# Single replacements in a nanobody directed at holo-[acyl-carrier-protein] synthase

The target was a bacterial holo-[acyl-carrier-protein] synthase.

Target sequence: MVVGVGIDICENDRISEMLGKYKERFLNRVFTPEEVSYCLKKKDPIPHLAARFAVKEAFIKALGMRRDLTISYRDVGLKGSEGKKDIHVTGKLAEMLETKTVSSVHFSISHARDYSNACVILERG

Starting nanobody, numbered sequentially along the chain rather than by an antibody scheme: QVQLQESGGGLVQAGGSLRLSCAASGSTSGWKTLTWYRQAPGKQREWVATMFSNGVIGYASSVEGRFTLSRDNAKNTVYLQMNSLKPEDTAVYYCNLRFGDERYWGQGTQVTVSS

A model of the two together, with the target as the first chain:
């Protein structure tokens, strides 16, 4: 049974602007060290960072939550290599999955020149 | 239908590491979550980490970055790697396997972290 769906679309230029304005502070506030390491190895990191930002937003939406001071974007992120990426989650977001008795977490990402998007689906079995 | 056996607990000094195992006997087909809980004397059971059926993993804030959950499908075993252990990690650790509304528990393994 589907108990949550979240979708988010992120402009790649938004990520580029935030990185240009805040530099490492932006990266460290929003992304996990593993996400930063993975993305910065790419020739063009921006679409990869944007896709991961969209995952975070889509995940929060799928839980029916709104971001506040108790939720960090670093509490959810992608881990793993090309083709074998998984969502890793901690903190309040992970507690909410347990509270809602979620059994599976599904996601997909896509990116093009100008945009990146993510979809997150939560199931309870 | 399923029996769970925890192992790997023991006494360790603060800053040390332990690897807990949860071995399942019987069929685990159709499982929904694999969860570690812990309980210290006189305290409520605390959620530690969960592996969801499609491989997503969640951690409690108190253990994030220090504990790693993994699975060996061939051995039907789930592992909890615990690094940088602290005295407050001292507890009996239980694994739990959920199928829909049914839950199966192991007997627990004691972890004691001395200063």
């Amino acid at each position: 049974m589907v108990v949550g769906v979240g979708i988010d679309i992120c402009e790649n230029d938004r990520i580029s602007e935030m990185l240009g304005k805040y530099k490492e502070r932006f990266l460290n506030r929003v992304f996990t060290p593993e996400e930063v390491s993975y993305c910065l190895k790419k020739k063009d990191p921006i679409p990869h960072l944007a896709a991961r930002f969209a995952v975070k937003e889509a995940f929060i939406k799928a839980l029916g939550m709104r971001r506040d001071l108790t939720i960090s974007y670093r509490d959810v992120g992608l881990k793993g290599s090309e083709g074998k990426k998984d969502i890793h989650v901690t903190g309040k977001l992970a507690e909410m999955l347990e509270t809602k008795t979620v059994s599976s977490v599904h996601f997909s990402i896509s990116h093009a020149r100008d945009y990146s998007n993510a979809c997150v689906i939560l199931e309870r079995g | 239908q399923v029996q769970l056996q925890e192992s790997g607990g023991g006494l360790v000094q603060a800053g040390g590491s332990l690897r807990l195992s949860c071995a399942a006997s019987g069929s685990t087909s159709g499982w929904k979550t694999l969860t570690w809980y812990r309980q210290a004397p006189g305290k409520q059971r605390e959620w530690v980490a969960t592996m969801f059926s499609n491989g997503v993993i969640g951690y409690a804030s108190s253990v994030e970055g220090r504990f790693t959950l993994s699975r060996d499908n061939a051995k039907n075993t789930v592992y909890l790697q615990m690094n940088s252990l602290k005295p407050e990690d001292t507890a009996v650790y239980y694994c739990n396997l959920r199928f829909g509304d049914e839950r199966y528990w192991g007997q627990g393994t004691q972890v004691t972290v001395s200063s």

All structures were computer models, and the effects on binding were predicted from them, not measured.

Mutant 1. The replacement T33→S removed a methyl group from a CDR1 threonine that only grazed target V102 and S103. Predicted affinity was essentially unchanged, and the starting design remained the parent sequence. The serine formed a hydrogen bond to target E98, while nanobody Y37 and T50 lost theirs to the same glutamate. Along with small shifts in packing nearby, this suggested an exchange of partners around E98 with no net benefit.

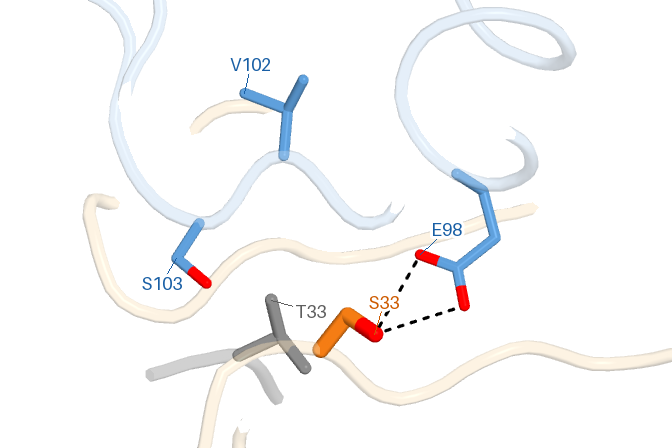
T33→S near target E98, V102 and S103, with the old side chain in gray, the new one in orange and target residues in blue. These views use one predicted model apiece and draw its polar contacts as dashes; some don't hold up in repeat predictions, and the text doesn't count them.

Mutant 2. The same threonine, at the margin of target V102 and S103, underwent the replacement T33→W. Predicted binding was much weaker, and the mutant could not be placed reliably on the target. A lightly contacting residue does not necessarily have free space around it, and the large, rigid indole probably did not fit.

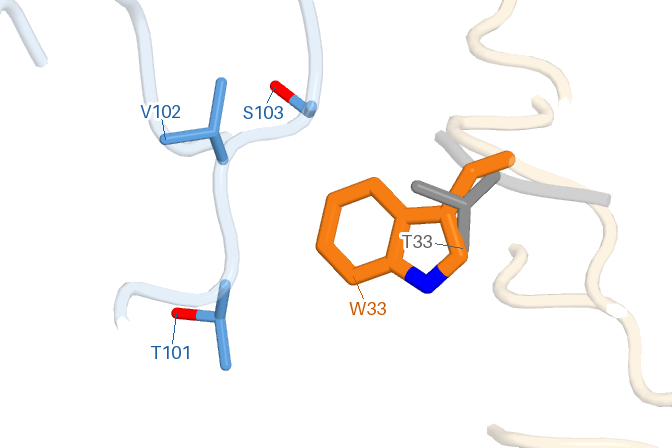
T33→W laid onto the earlier design's pose, beside target T101, V102 and S103.

Mutant 3. In CDR2, S53→P replaced a serine that was hydrogen-bonded to a target strand, backbone to backbone with S103, and also through further bonds to the S103 backbone and to S104. The replacement was predicted to weaken binding, and the model gave no dependable arrangement of the complex. Proline has neither a backbone NH nor a hydroxyl, and it restricts the chain's conformation, so it was unlikely to reproduce these bonds.

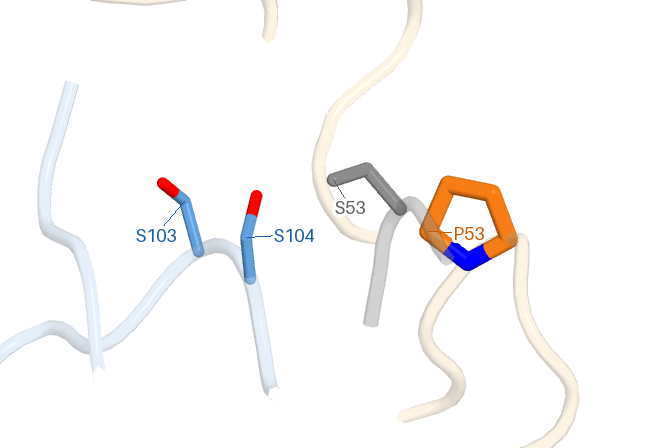
S53→P with target S103 and S104.

Mutant 4. G55→N added an amide side chain to a CDR2 glycine that made only faint contact with target D86. Predicted affinity stayed about level. The asparagine was just as peripheral to D86, which suggested that the position had room for a side chain but offered this one no useful partner.

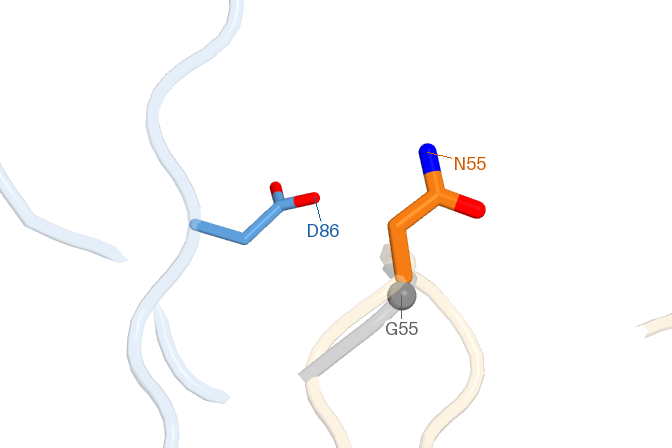
G55→N with target D86.

Mutant 5. Further along CDR2, G58 lay just within reach of target V89 and of A94 on a target helix. With the replacement G58→I, predicted affinity decreased, and the position of the nanobody became uncertain. Although these hydrophobic neighbors might suit isoleucine chemically, its branched side chain was probably too bulky for the space between them.

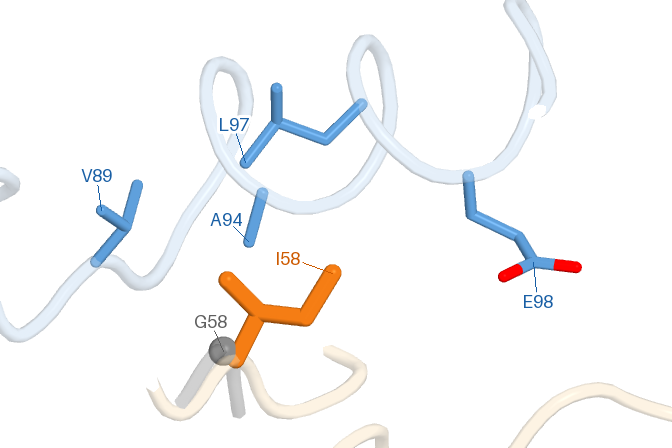
G58→I among target V89, A94, L97 and E98.

Mutant 6. S53→T added a methyl group to the serine that bonded to target S103 and S104. No appreciable change in binding was predicted. Threonine preserved the same hydrogen bonds, including the backbone pairing with S103. Unlike proline, it retained both the NH and the hydroxyl, and its extra methyl apparently neither helped nor interfered.

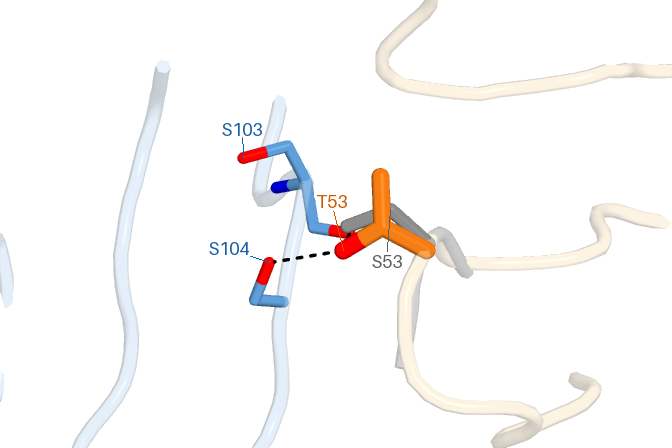
S53→T with target S103 and S104.

Mutant 7. G55→S placed a hydroxyl-bearing side chain where glycine had skimmed target D86. Predicted binding was comparable to that of the parent sequence, still the starting design. The serine hardly engaged D86, and a new contact between nanobody T33 and target S103 brought no evident advantage. As with asparagine, a modest polar side chain seemed to be tolerated here without contributing.

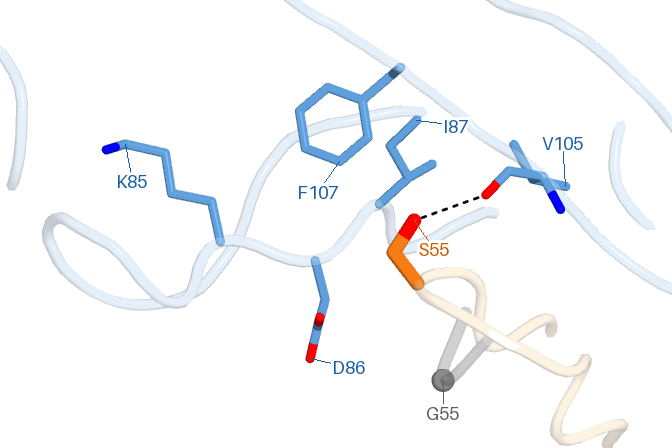
G55→S near target D86, I87, V105 and F107.

Mutant 8. N54→G removed a CDR2 side chain that rested against target S104 and hydrogen-bonded to the backbone of V105. Predicted binding was weaker, with no well-defined complex. The likely cost was the loss of a polar anchor to this strand, perhaps compounded by the flexibility that glycine gives a loop.

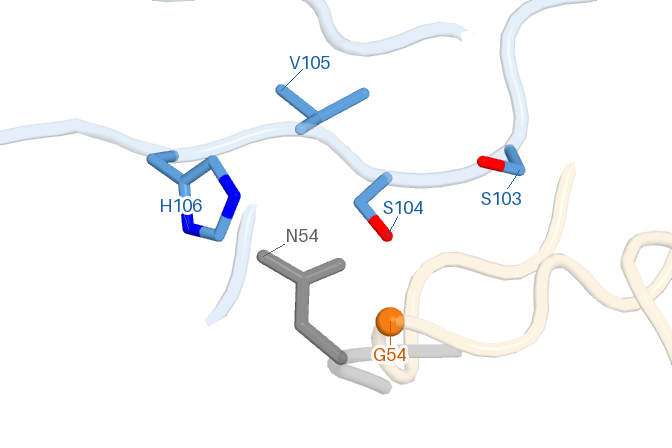
N54→G beside the target strand from S103 to H106.

Mutant 9. The ring of F52, in CDR2, lay against target L97, V102 and S103, bridging the helix and the start of the neighboring strand. The replacement F52→S decreased predicted affinity and left the binding mode unresolved. A small polar residue presumably could not cover the largely hydrophobic surface that phenylalanine had occupied.

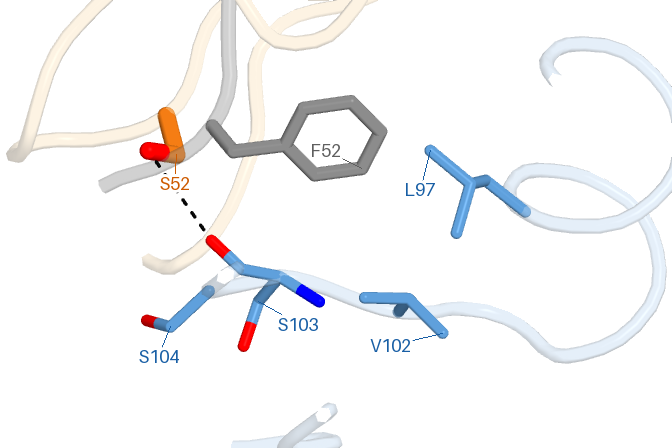
F52→S with target L97, V102, S103 and S104.

Mutant 10. G58→S introduced a short side chain at the glycine loosely adjoining target V89 and A94. Predicted affinity increased, and this mutant became the parent sequence. Serine settled against A94, while nanobody F52 extended its contacts to target S104 and V105, and T33 met target S103. In exchange, nanobody K32 left target G125, T50 lost its hydrogen bond to target E98, and S53 lost its backbone pairing with target S103. Serine appeared to fill a gap too small for isoleucine, although the gain may have owed as much to the resettling of the interface.

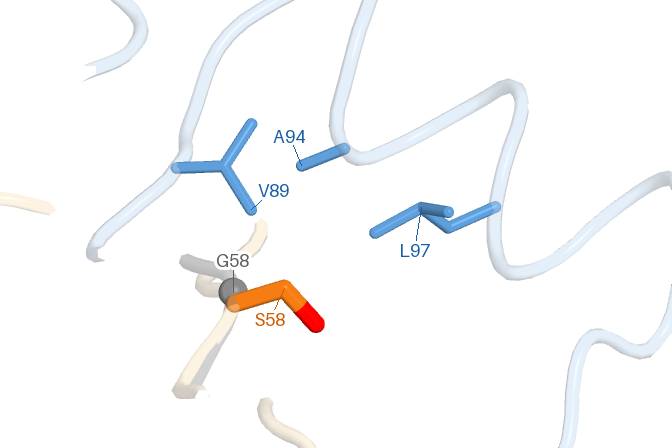
G58→S with target V89, A94 and L97.

Mutant 11. S58→D put a carboxylate in place of the new serine's hydroxyl, next to target A94. This was predicted to weaken binding severely, and no trustworthy placement emerged. Aspartate is larger than serine and costly to strip of water, a cost that the nonpolar surroundings were unlikely to repay. Together with the isoleucine result, this pointed to a site for a small, uncharged residue.

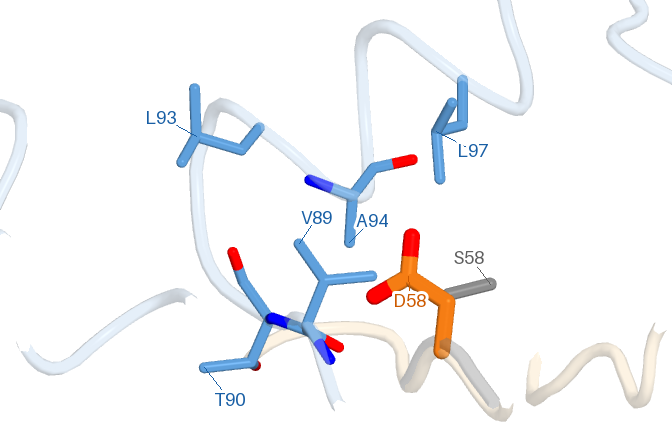
S58→D laid onto the earlier design's pose, near target V89, A94 and L97.

Mutant 12. In the parent sequence, V56 of CDR2 nestled against I87 and V105, hydrophobic residues from separate target strands. On the replacement V56→K, predicted affinity fell sharply and the model no longer settled on a credible complex. Lysine probably brought both excess length and an uncompensated charge into a compact nonpolar site.

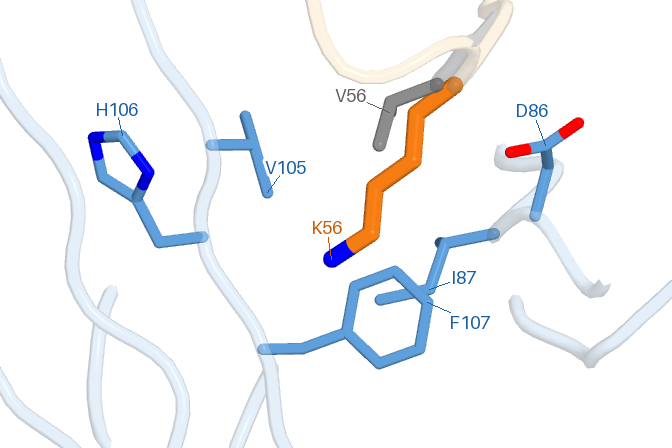
V56→K laid onto the earlier design's pose, near target I87, V105 and F107.

Mutant 13. F52→I exchanged an aromatic side chain for a branched aliphatic one at a position that now contacted target L97 and the stretch from V102 to V105. Predicted binding was far weaker, and the nanobody's orientation was left in doubt. Hydrophobicity alone seemed insufficient: isoleucine lacks the reach and flat face that probably let the ring span this surface.

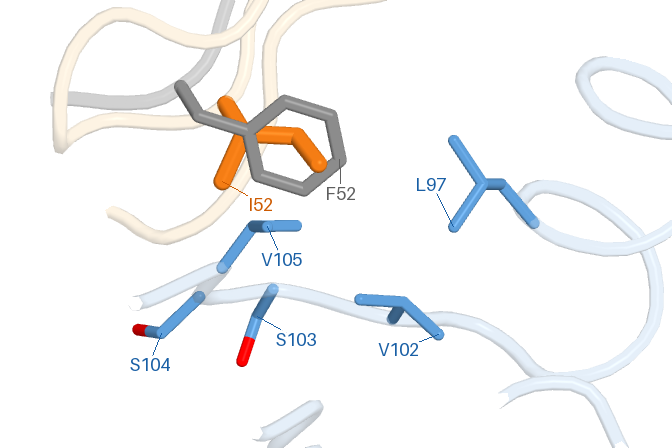
F52→I with target L97 and V102 to V105.

Mutant 14. T33→S was made again, this time in the parent sequence carrying S58, where the threonine sat against target S103. Predicted affinity decreased. The serine kept only a marginal contact with S103 and did not form the bond to target E98 seen in mutant 1. The methyl group had apparently become useful in the adjusted interface, showing how a neutral replacement can turn costly in another background.

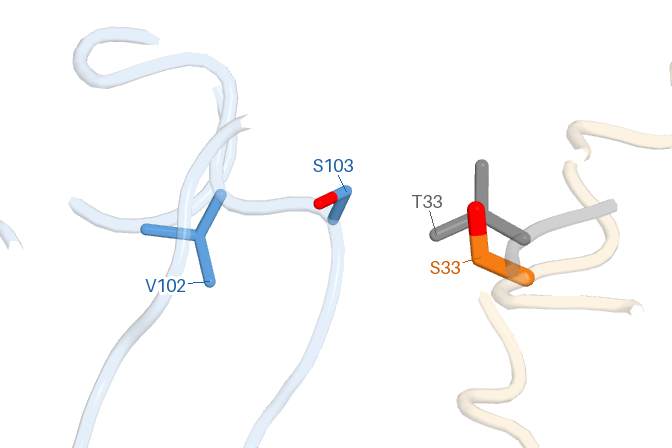
T33→S with target V102 and S103.

Mutant 15. V56→M lengthened the side chain lodged against target I87 and V105 while keeping it nonpolar. The replacement was predicted to weaken binding greatly, and it yielded no convincing bound structure. Because methionine and lysine both fared badly, charge could not be the whole explanation. The site more likely required the short, branched shape of valine.

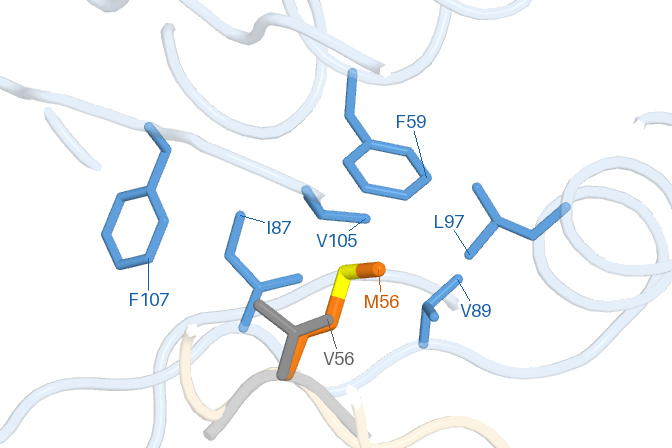
V56→M laid onto the earlier design's pose, among target I87, V89, V105 and F107.

Mutant 16. I57→F altered a CDR2 residue whose backbone paired with target I87 and V89, in the manner of a β-strand, and whose side chain leaned on target H88. Predicted binding was much stronger, and the mutant was adopted as the parent sequence. Phenylalanine kept the backbone bonds and the H88 contact, and also reached target D86. Nanobody G55 gained a backbone hydrogen bond with target I87, and V56 gained contact with target F107. The broad ring probably covered the strand's surface better and helped seat the adjoining residues, extending the pairing.

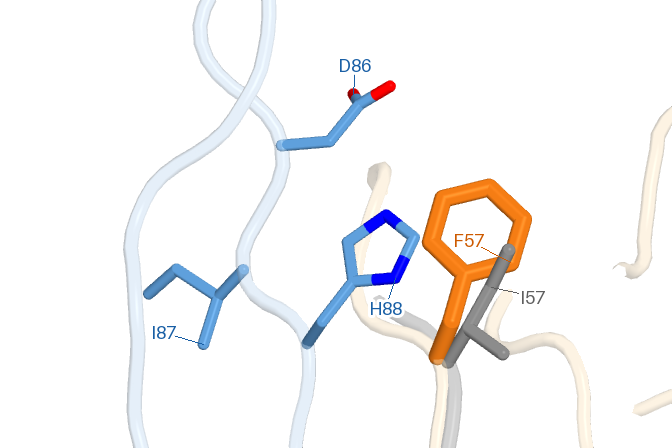
I57→F along target D86, I87 and H88.

Mutant 17. N54→R substituted a long, positively charged side chain for the asparagine hydrogen-bonded to the backbone of target V105. The replacement was predicted to strengthen binding, and it was carried forward with S58 and F57. Arginine gave up the V105 bond and formed one to target H106 instead. Its length and its guanidinium donors probably gave access to a more favorable partner. Like the glycine result, this suggested that the position benefited from a side chain able to bond to this strand.

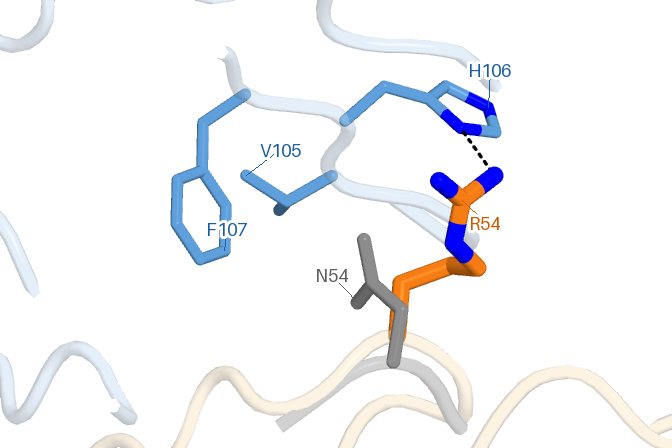
N54→R with target V105, H106 and F107.

Mutant 18. F52→L put leucine in place of the ring that spanned target L97 and V102 to V105. Predicted affinity decreased steeply, so the parent sequence was retained. Leucine still met V102, S103 and S104 but missed the hydrophobic L97 and V105. Nanobody Y37, R54 and V56 also lost their interactions with target E98, H106 and F107, respectively, and new contacts from nanobody T50 to target E98 and R98 to target T101 did not compensate. As serine and isoleucine had also suggested, the full ring seemed necessary, perhaps to hold its neighbors in place as well.

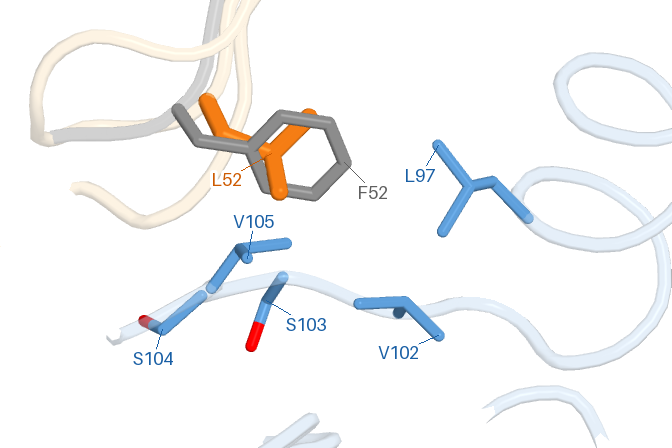
F52→L with target L97 and V102 to V105.

The best design overall was mutant 17, which combined G58→S, I57→F and N54→R, all in CDR2. Its interface was modeled with confidence, and its predicted binding was much stronger than that of the starting nanobody.

Final sequence: QVQLQESGGGLVQAGGSLRLSCAASGSTSGWKTLTWYRQAPGKQREWVATMFSRGVFSYASSVEGRFTLSRDNAKNTVYLQMNSLKPEDTAVYYCNLRFGDERYWGQGTQVTVSS

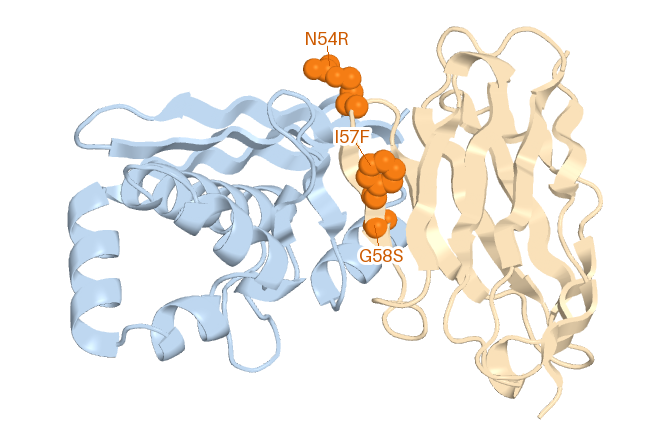
The whole final complex, with the target in pale blue, the nanobody in pale orange and the side chains that differ from the start as orange spheres.

For this target, the predictions favored a CDR2 that paired its backbone with the D86–V89 strand through nanobody positions 55, 57 and 59, while presenting closely fitted side chains to the nearby helix and the S103–F107 strand. They favored phenylalanine at 52, spanning target L97 to V105; compact valine at 56, against target V105 and F107; and phenylalanine at 57, over target D86 and H88. Position 58 was best served by a small, uncharged serine against target A94, and position 54 by an arginine reaching target H106. Threonine at 33 was preferred beside target S103 once S58 was present. Positions 53 and 55 were more permissive in the starting design, accepting threonine and modest polar residues, respectively. Framework Y37 and W47 met the target helix and CDR3 R98 bonded to the backbone of target T101, but their importance was not tested.

The predictions argued against tryptophan at 33, smaller nonaromatic residues at 52, proline at 53, glycine at 54, long side chains at 56, and bulk or negative charge at 58. At the closely fitted positions they favored the matching size and shape, for which hydrophobicity alone was no substitute.